# Editing a minibinder against 7,8-dihydroneopterin aldolase

The target is bacterial 7,8-dihydroneopterin aldolase, an enzyme of folate biosynthesis. The binder is a 70-residue helical miniprotein. Nothing here is measured in a laboratory: all structures and outcomes come from computational prediction.

Target sequence: MDRIALTGMEFYGYHGCLPEERVKGQRFYIDAELFLDLRQAGKSDELGDTVNYAEVFEEIRQVVEGAPKQLIETVAEAAVERVLMRFQMVDRVVLTVHKPEAPISGKFMDVAVTIERARK

Starting binder sequence: NDAGLSEEEVARIDALAEIMSYPYDVIEKYAGKEALEAFIEAVLDFVSSLSEAEMDRFYRRYAELKRERQ

Predicted complex (target, then binder):
């Protein structure tokens, strides 16, 4: 199924359970795949026949940079909800929240959560 | 529009976010780790008193200030 992908969107956020996270913050990265039929836009060359990815970016920014959540699962859920509510053409979203600087003792490249939600 | 916040409320929240964004490494260097921990606790106490709309505005401004400094 056709999709629009926004990959590696970088934000500064305060999500987490620790007081230090709520004040110092850290970088979060978002990957999102928006599933919709792109055939009409491909034929018409009209902006109104597709989803504006700059607007998608901004909706996701408002979630990630807004009021902090304890869990990145909650961040992912809120971000997907915003996308599905605002962009009615989108049938399904796959979204990943990356928290590579998570305060975990040990060496790792990343901590991430991926969710998939379809329009009801 | 900021979820029904007045211009005065937005200005207040933004000003406090700027004050509370003072560089933590500078605080620790010149005032010590205990002073930094007290500053962090004060920020958390303040944000815990905010409505959902105020908290959302505070943290968006807080993140914006971090981006401007990077």
């Amino acid at each position: 199924m056709d999709r629009i992908a926004l990959t590696g969107m970088e934000f500064y956020g305060y999500h987490g359970c620790l007081p230090e996270e709520r004040v110092k913050g850290q970088r979060f990265y978002i990957d999102a795949e928006l599933f919709l039929d792109l055939r009409q836009a491909g034929k018409s060359d009209e902006l109104g026949d597709t989803v504006n990815y700059a607007e998608v970016f901004e909706e996701i920014r408002q979630v990630v940079e807004g009021a902090p959540k304890q869990l990145i699962e909650t961040v992912a859920e809120a971000a997907v909800e915003r996308v599905l509510m605002r962009f009615q053409m989108v049938d399904r979203v796959v979204l990943t929240v990356h928290k590579p600087e998570a305060p975990i003792s040990g060496k790792f490249m990343d901590v991430a959560v991926t969710i998939e939600r379809a329009r009801k | 529009n900021d979820a029904g916040l007045s211009e005065e409320e937005v200005a207040r929240i933004d000003a406090l976010a700027e004050i509370m964004s003072y560089p933590y490494d500078v605080i620790e260097k010149y005032a010590g780790k205990e002073a930094l921990e007290a500053f962090i606790e004060a920020v958390l106490d303040f944000v815990s008193s905010l409505s959902e709309a105020e908290m959302d505005r505070f943290y968006r401004r807080y993140a914006e200030l971090k981006r401007e400094r990077q």

The site on the target includes a helical stretch from Pro19 to Lys24, the aromatic residues Tyr12 and Tyr14, and a second helix bearing Arg61 and Glu65 that leads into the Gly66–Pro68 loop. The binder's first two helices face target Val23, while its third runs past the tyrosines, Glu65 and the loop.

Each mutant is made from, and compared with, the best design so far, called the reference. Residues belong to the binder unless assigned to the target.

## Tyr24→Phe/Lys66→Glu

Should Tyr24→Phe/Lys66→Glu be adopted, the target is predicted to be held more tightly. In helix 1, Phe24 keeps the ring's packing against target Val23 and Lys24 but gives up a hydrogen bond to the Val23 backbone. In helix 3, Glu66 lies against target Tyr12, as the lysine does.

Elsewhere, Gln70 gains a hydrogen bond to target Arg27, and Arg67 adds packing against target Glu65. An acid at position 66 may suit the neighbourhood of that target arginine, although neither edit is tested alone. This mutant becomes the reference.

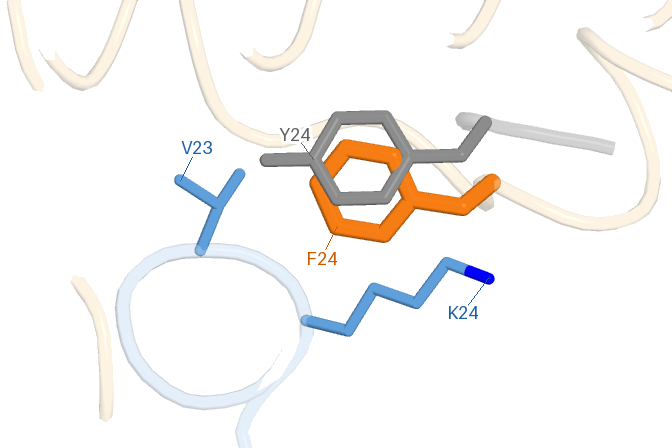
Tyr24→Phe beside target Val23 and Lys24, with the old side chain gray, the new one orange and target residues blue. Only one of the repeated predictions is pictured each time, with dashes for its possible hydrogen bonds; only those that persist from model to model count as bonds in the text.

## Phe24→Gln/Val43→Met/Arg60→Asn

The Phe24→Gln/Val43→Met/Arg60→Asn mutant loses predicted affinity. Gln24 only grazes target Val23 and Lys24, while Met43 in helix 2 maintains contact with that valine. Asn60 keeps the backbone hydrogen bond to target Glu65 and trades packing on target Gln62 for a hydrogen bond to target Arg61.

Leu44 also leaves target Pro19, and Arg67 stops packing on target Glu65. Reduced nonpolar contact is a plausible cause, and the edits are dropped.

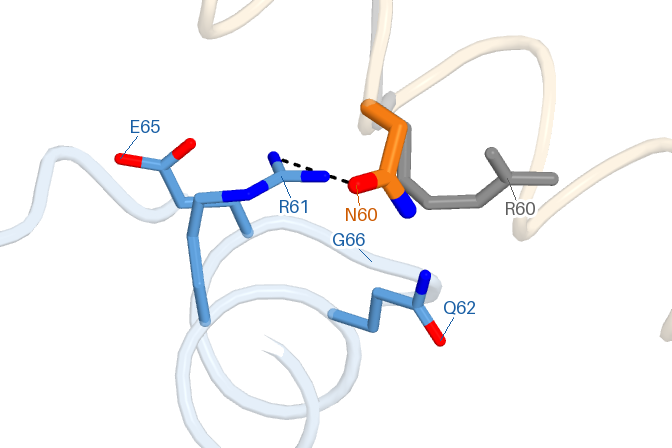
Arg60→Asn with target Arg61, Gln62, Glu65 and Gly66.

## Asp56→Arg/Ala63→Gln

With Asp56→Arg/Ala63→Gln, the binder appears to bind far less tightly in the model, which finds no reliable arrangement of the complex. In the reference, these helix 3 residues sit close to the target: Asp56 hydrogen-bonds to the backbone of its Ala67, and Ala63 rests against its Glu65. Arginine cannot accept a hydrogen bond as aspartate does, and glutamine needs more room than alanine, so either could be responsible. The reference stands.

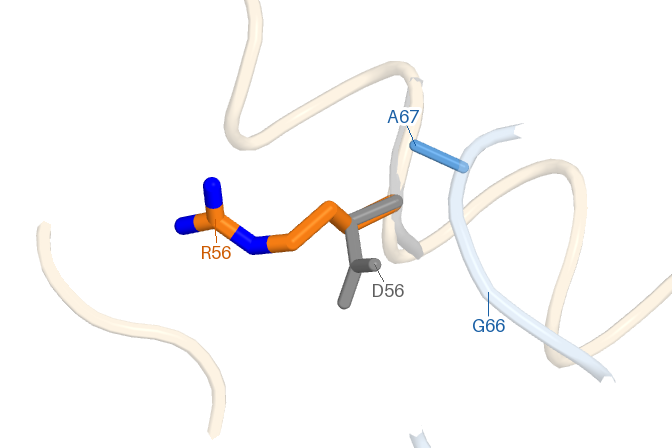
Asp56→Arg laid onto the reference pose, near target Gly66 and Ala67.

## Leu36→Val/Glu66→Pro

The Leu36→Val/Glu66→Pro mutant, set against the reference, is a weaker predicted binder. Position 36 in helix 2 loses a marginal contact with target Lys24, position 66 leaves target Tyr12, and Arg67 no longer packs on target Glu65. Proline lacks the amide hydrogen a helix needs and may distort the end of helix 3.

New hydrogen bonds from Tyr62 to target Tyr14 and Val23, and packing of Ile40 on target Pro19, do not compensate. Neither edit is kept.

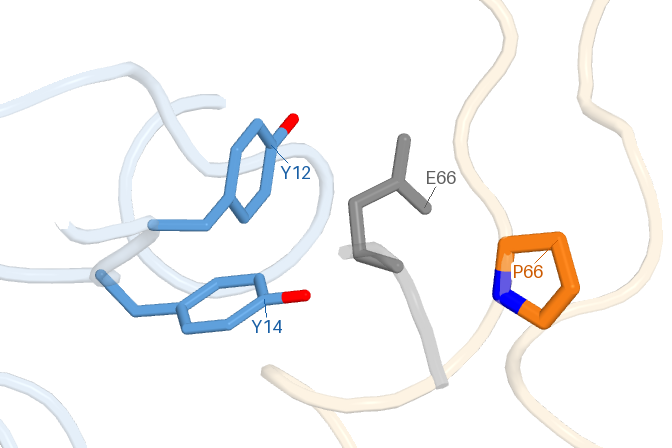
Glu66→Pro near target Tyr12 and Tyr14.

## Asp56→Phe/Gln70→Trp

As a result of Asp56→Phe/Gln70→Trp, predicted affinity decreases sharply, and the binder's placement becomes uncertain. Two hydrogen-bonding residues give way to large aromatics. Phenylalanine cannot reproduce the bond from Asp56 to the backbone of target Ala67, and tryptophan lacks the amide that links the terminal Gln70 to target Arg27. Losing these polar anchors may explain the result, and both edits are discarded.

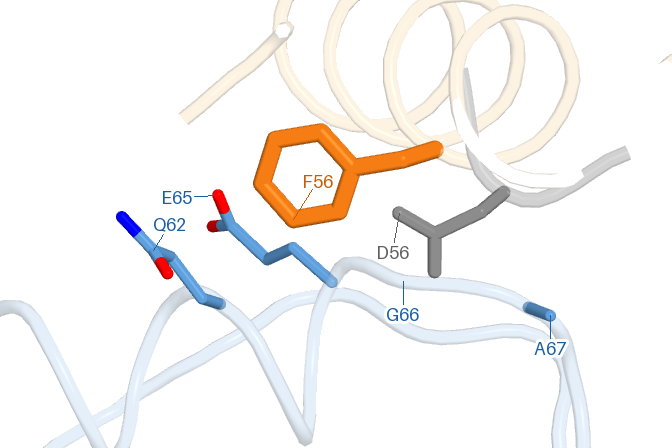
Asp56→Phe with target Gln62, Glu65, Gly66 and Ala67.

## Ala63→Tyr/Arg67→Leu

Should Ala63→Tyr/Arg67→Leu be adopted, the target is expected to be held far more weakly. No dependable pose emerges. Both positions, a helical turn apart, meet target Glu65 in the reference. Tyrosine may crowd it, while leucine removes the salt bridge. Relieving the like-charge approach of Arg67 to target Arg61 is evidently not enough, and the reference is unchanged.

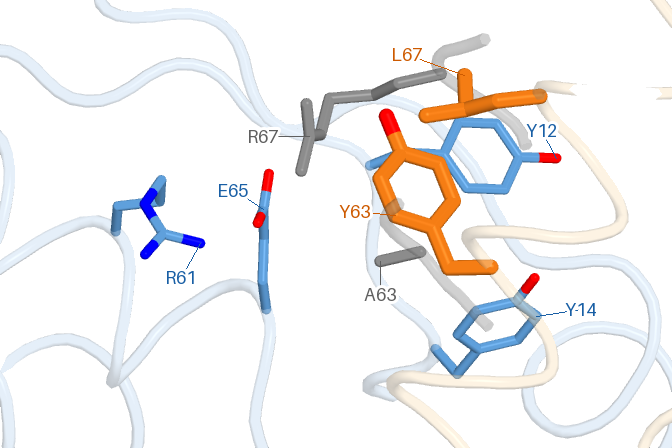
Ala63→Tyr/Arg67→Leu with target Tyr12, Tyr14, Arg61 and Glu65.

## Ile40→Glu/Arg60→Tyr/Ala63→Met

The Ile40→Glu/Arg60→Tyr/Ala63→Met mutant loses much of its predicted affinity and cannot be placed with confidence. Ile40 in helix 2 packs on target Val23, a nonpolar partner poorly suited to a carboxylate. Tyrosine replaces the flexible arginine lying along target Gln62, and methionine enlarges the side chain facing target Glu65. The three effects cannot be separated, and none of the edits is retained.

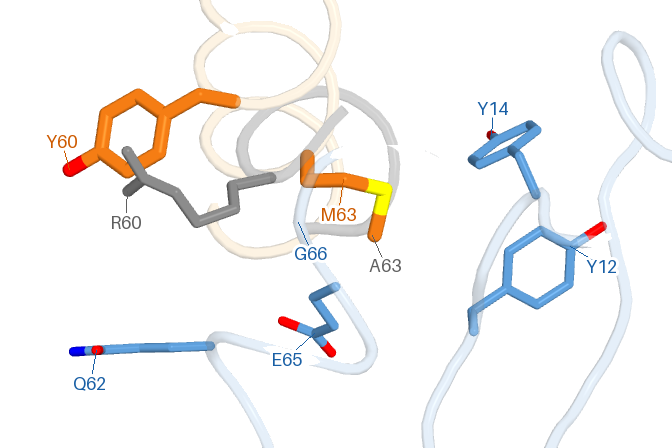
Ala63→Met and Arg60→Tyr with target Tyr12, Tyr14, Gln62, Glu65 and Gly66.

## Tyr59→Ile/Gln70→Val

With Tyr59→Ile/Gln70→Val, the modelled binder appears to bind much less tightly and has no well-defined position. Tyr59 in helix 3 ties parts of the site together: its ring packs on target Tyr14, Gly66 and Pro68, and it hydrogen-bonds to the backbone of target Arg22. Isoleucine has neither the reach nor the hydroxyl for this role. Valine at position 70 also cannot bond to target Arg27. The edits are set aside.

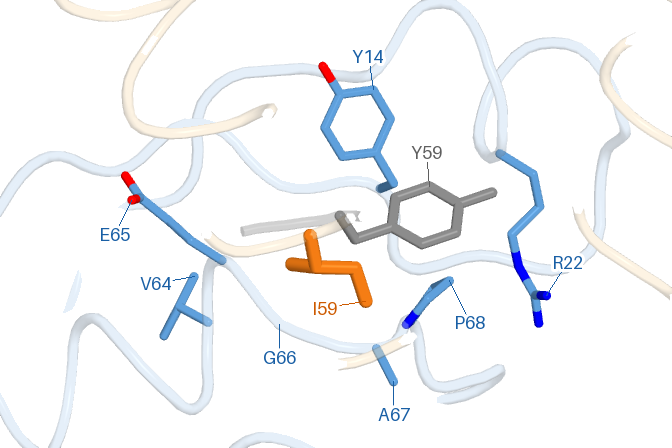
Tyr59→Ile laid onto the reference pose, with target Tyr14, Arg22 and Val64 through Pro68.

## Phe24→Asp/Glu66→Phe/Arg67→Lys

The Phe24→Asp/Glu66→Phe/Arg67→Lys mutant is predicted to be a far weaker binder than the reference, with no trustworthy pose. Aspartate puts a short, charged group where a ring covers target Val23 and Lys24. Phenylalanine replaces the acid beside target Tyr12, and lysine keeps the charge facing target Glu65 but has less reach than arginine. Loss of the ring at position 24 is a plausible contributor. The reference is retained.

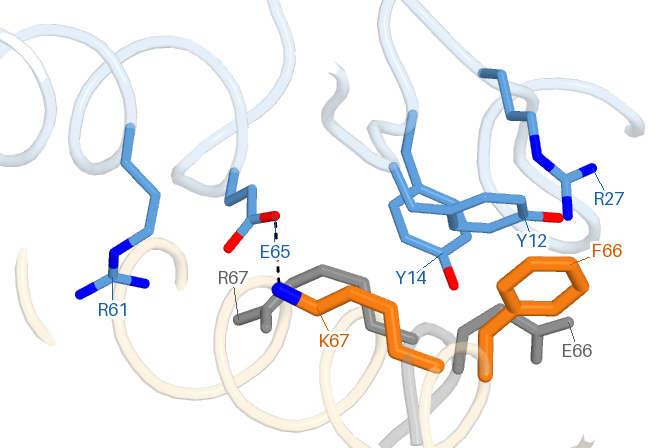
Arg67→Lys and Glu66→Phe with target Tyr12, Tyr14, Arg27, Arg61 and Glu65.

## Arg60→Lys/Ala63→Arg

As a result of Arg60→Lys/Ala63→Arg, computed affinity decreases. Lys60 holds neither of the arginine's contacts with target Gln62 and Glu65. Arg63 packs on target Tyr12 instead of pairing with target Glu65.

The binder seems to shift: Ile40 and Val43 leave target Val23, and Phe24 leaves target Lys24. It gains Leu44 packing on target Arg22, a Glu52 salt bridge to target Lys69 and a Tyr62 hydrogen bond to the target Val23 backbone, apparently a poor exchange. The edits are dropped.

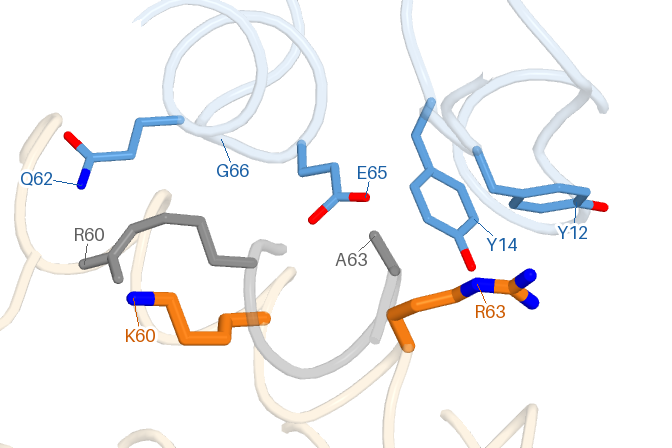
Ala63→Arg and Arg60→Lys with target Tyr12, Tyr14, Gln62, Glu65 and Gly66.

## Asp56→Glu/Arg67→Phe

Should Asp56→Glu/Arg67→Phe be adopted, the target is predicted to be held more weakly. Glu56 retains the charge, but the longer side chain lies against target Gly66 and loses the bond to the target Ala67 backbone. Phe67 gives up the salt bridge to target Glu65 and merely brushes target Glu10 and Tyr12. Added packing of Ile40 on target Pro19 does not appear to offset these polar losses, so the reference stands.

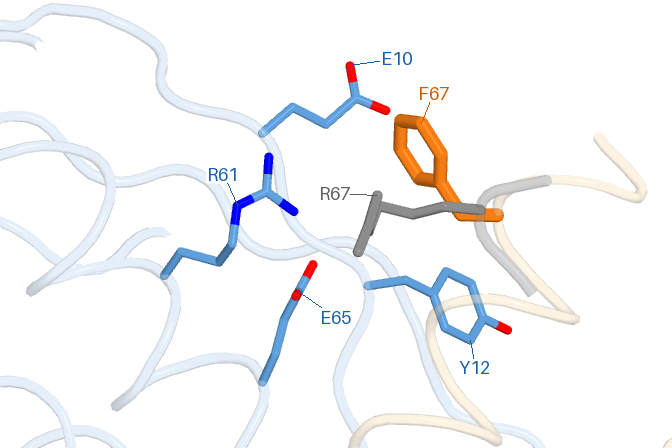
Arg67→Phe with target Glu10, Tyr12, Arg61 and Glu65.

## Leu44→Gln/Met55→Phe/Glu66→Ile

The Leu44→Gln/Met55→Phe/Glu66→Ile mutant suffers a large predicted loss of affinity, leaving its pose unresolved. Leu44 in helix 2 packs on target Pro19 and Val23, a hydrophobic pair that glutamine would probably cover less favorably. Phenylalanine adds rigid bulk where Met55 just reaches target Ala67 and Pro68, and isoleucine removes the acid beside target Tyr12. All three edits are discarded.

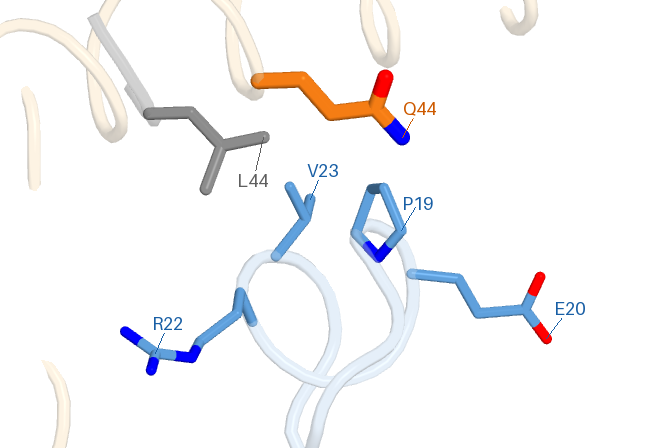
Leu44→Gln with target Pro19, Glu20, Arg22 and Val23.

## Asn1→Tyr/Phe24→Tyr/Asp56→Val

With Asn1→Tyr/Phe24→Tyr/Asp56→Val, predicted binding is far less tight, and the complex is poorly defined. Asn1 has only a glancing contact with target Gln62, and tyrosine at position 24 already fits against target Val23 and Lys24 in the starting design. Suspicion therefore falls on Val56, which offers no polar group to the backbone of target Ala67. The edits are not kept.

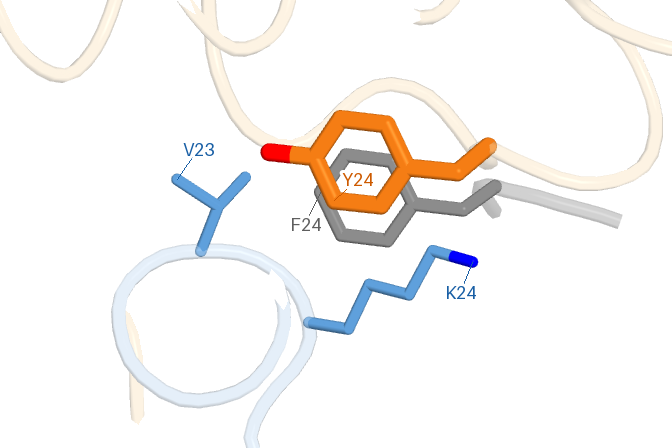
Phe24→Tyr beside target Val23 and Lys24.

## Leu44→Val/Met55→Tyr/Arg60→Lys

The Leu44→Val/Met55→Tyr/Arg60→Lys mutant, set against the reference, is a much weaker computed binder with no convincing placement. Valine is hydrophobic but may be too short to span target Pro19 and Val23. Tyrosine puts a ring near target Ala67 and Pro68, and lysine replaces the arginine against target Gln62. Edits at positions 44 and 55 again occur together, so their contributions remain entangled. The reference is unchanged.

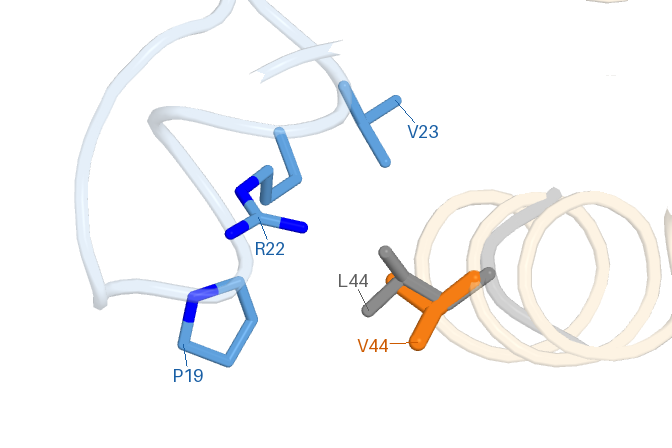
Leu44→Val laid onto the reference pose, with target Pro19, Arg22 and Val23.

## Phe24→Tyr/Tyr62→Ala/Leu65→Ala

As a result of Phe24→Tyr/Tyr62→Ala/Leu65→Ala, predicted affinity increases. The ring at position 24 stays on target Lys24 and moves from target Val23 to Glu20. Ala62 still touches target Tyr14 despite its small size, and position 65 has no lasting target contact before or after.

Helix 1 makes new contacts: Met20 packs on target Tyr14 and Val23, and Ser21 hydrogen-bonds to that tyrosine, although Arg67 loses its packing on target Glu65. Trimming helix 3 may leave room for helix 1 to approach, but no edit can be credited alone. This mutant becomes the reference.

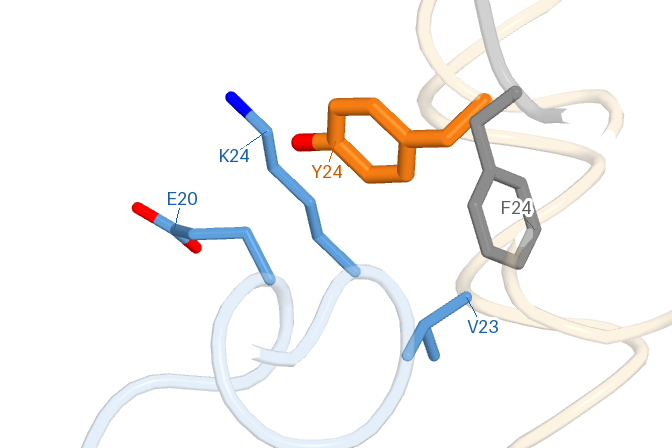
Phe24→Tyr with target Glu20, Val23 and Lys24.

## Asp56→Thr/Arg60→Lys

Should Asp56→Thr/Arg60→Lys be adopted, the target is expected to be held about equally tightly. Thr56 only skims target Ala67, without the hydrogen bond. Lys60 packs on target Gly66 in place of the arginine's contacts with target Gln62 and Glu65, while Tyr59 adds packing on target Arg22.

These lost bonds are thus dispensable here, perhaps because helix 1 now supplies more of the interface. With no clear gain, the reference stays.

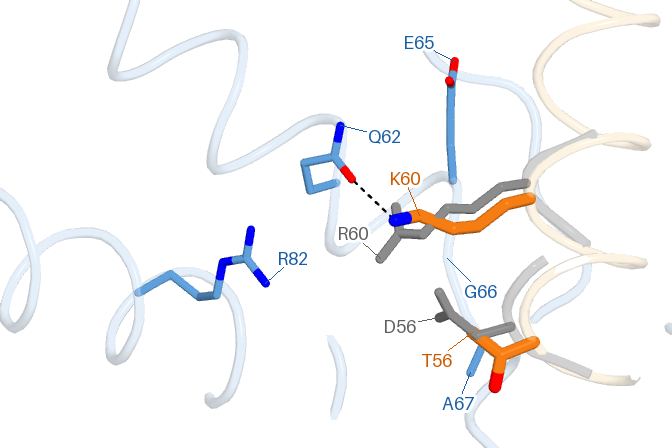
Arg60→Lys and Asp56→Thr with target Gln62, Glu65, Gly66, Ala67 and Arg82.

## Glu52→Val/Glu64→Gln

The Glu52→Val/Glu64→Gln mutant gains predicted affinity. Neither helix 3 position holds a steady contact with the target, before or after. The only new interaction is a hydrogen bond from Arg60 to target Gln62. Removing two negative charges could alter the electrostatics or the seating of the helix, but the contacts do not establish a cause. Both edits enter the reference.

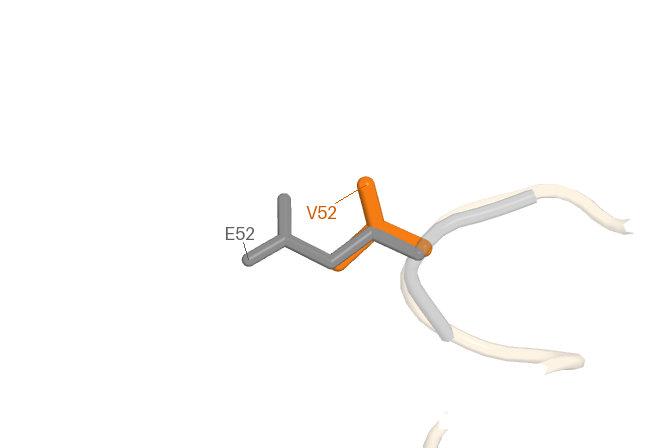
Glu52→Val, with no target residue close enough to be drawn.

## Met20→Phe/Ala65→Val

With Met20→Phe/Ala65→Val, the binder appears to bind far less tightly in the model. Phe20 loses the methionine's packing on target Tyr14 and Val23, and neighbouring Ser21 loses its hydrogen bonds to target Tyr14 and the backbone of target Val23 and Lys24. A rigid ring may not fit where flexible methionine does. Position 65 remains out of contact, although an indirect effect of valine cannot be excluded. The edits are dropped.

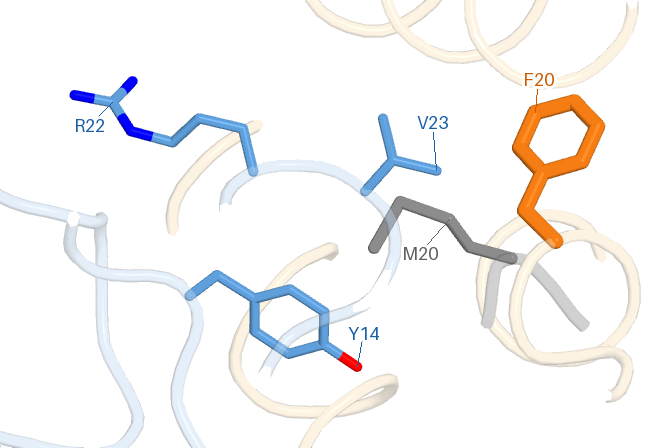
Met20→Phe with target Tyr14, Arg22 and Val23.

## The final design

The best design is the reference produced by Glu52→Val/Glu64→Gln. It differs from the start by Glu52→Val/Tyr62→Ala/Glu64→Gln/Leu65→Ala/Lys66→Glu, with position 24 back at tyrosine. It is predicted to bind far better than the starting design, and its interface is modelled with confidence.

Final binder sequence: NDAGLSEEEVARIDALAEIMSYPYDVIEKYAGKEALEAFIEAVLDFVSSLSVAEMDRFYRRAAQAERERQ

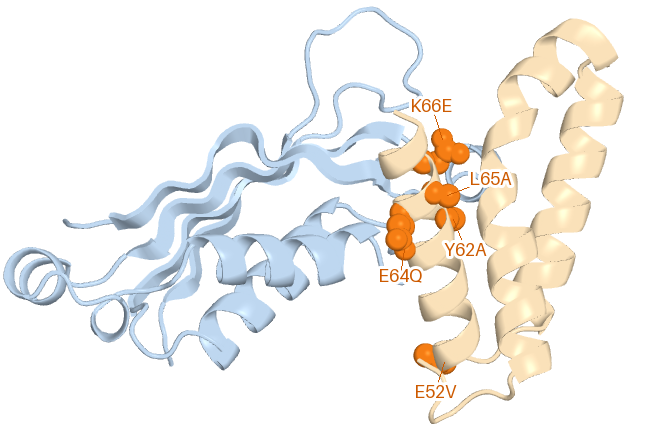
The final complex, with the target pale blue, the binder pale orange and side chains that differ from the start as orange spheres.

## What the target wants from a binder

Because every mutant combines edits, preferences at single positions are inferences. The predictions favor a hydrophobic cluster around target Val23, formed by Met20, Phe39, Ile40, Val43 and Leu44, with the last two of its large aliphatics, Ile40 and Leu44, also covering target Pro19. Beside it they favor an aromatic ring at position 24, hydrogen bonding from Ser21, and a salt bridge from Asp25 to target Lys24.

On helix 3, they favor Tyr59 spanning target Tyr14, Pro68 and the Arg22 backbone, with small side chains at positions 62 and 63. Arg67 pairs with target Glu65, Glu66 lies on target Tyr12, and the terminal Gln70 bonds to target Arg27. Asp56 and Arg60 hydrogen-bond to target Ala67, Gln62 and Glu65, although threonine and lysine are tolerated there together once helix 1 is more fully engaged.

The predictions disfavor polar or shortened side chains in the hydrophobic cluster, loss of the ring at position 24 or 59, and replacement of Arg67. They also argue against a ring at position 20 or 55, nonpolar or long side chains at 56, anything large at 63, and proline at 66.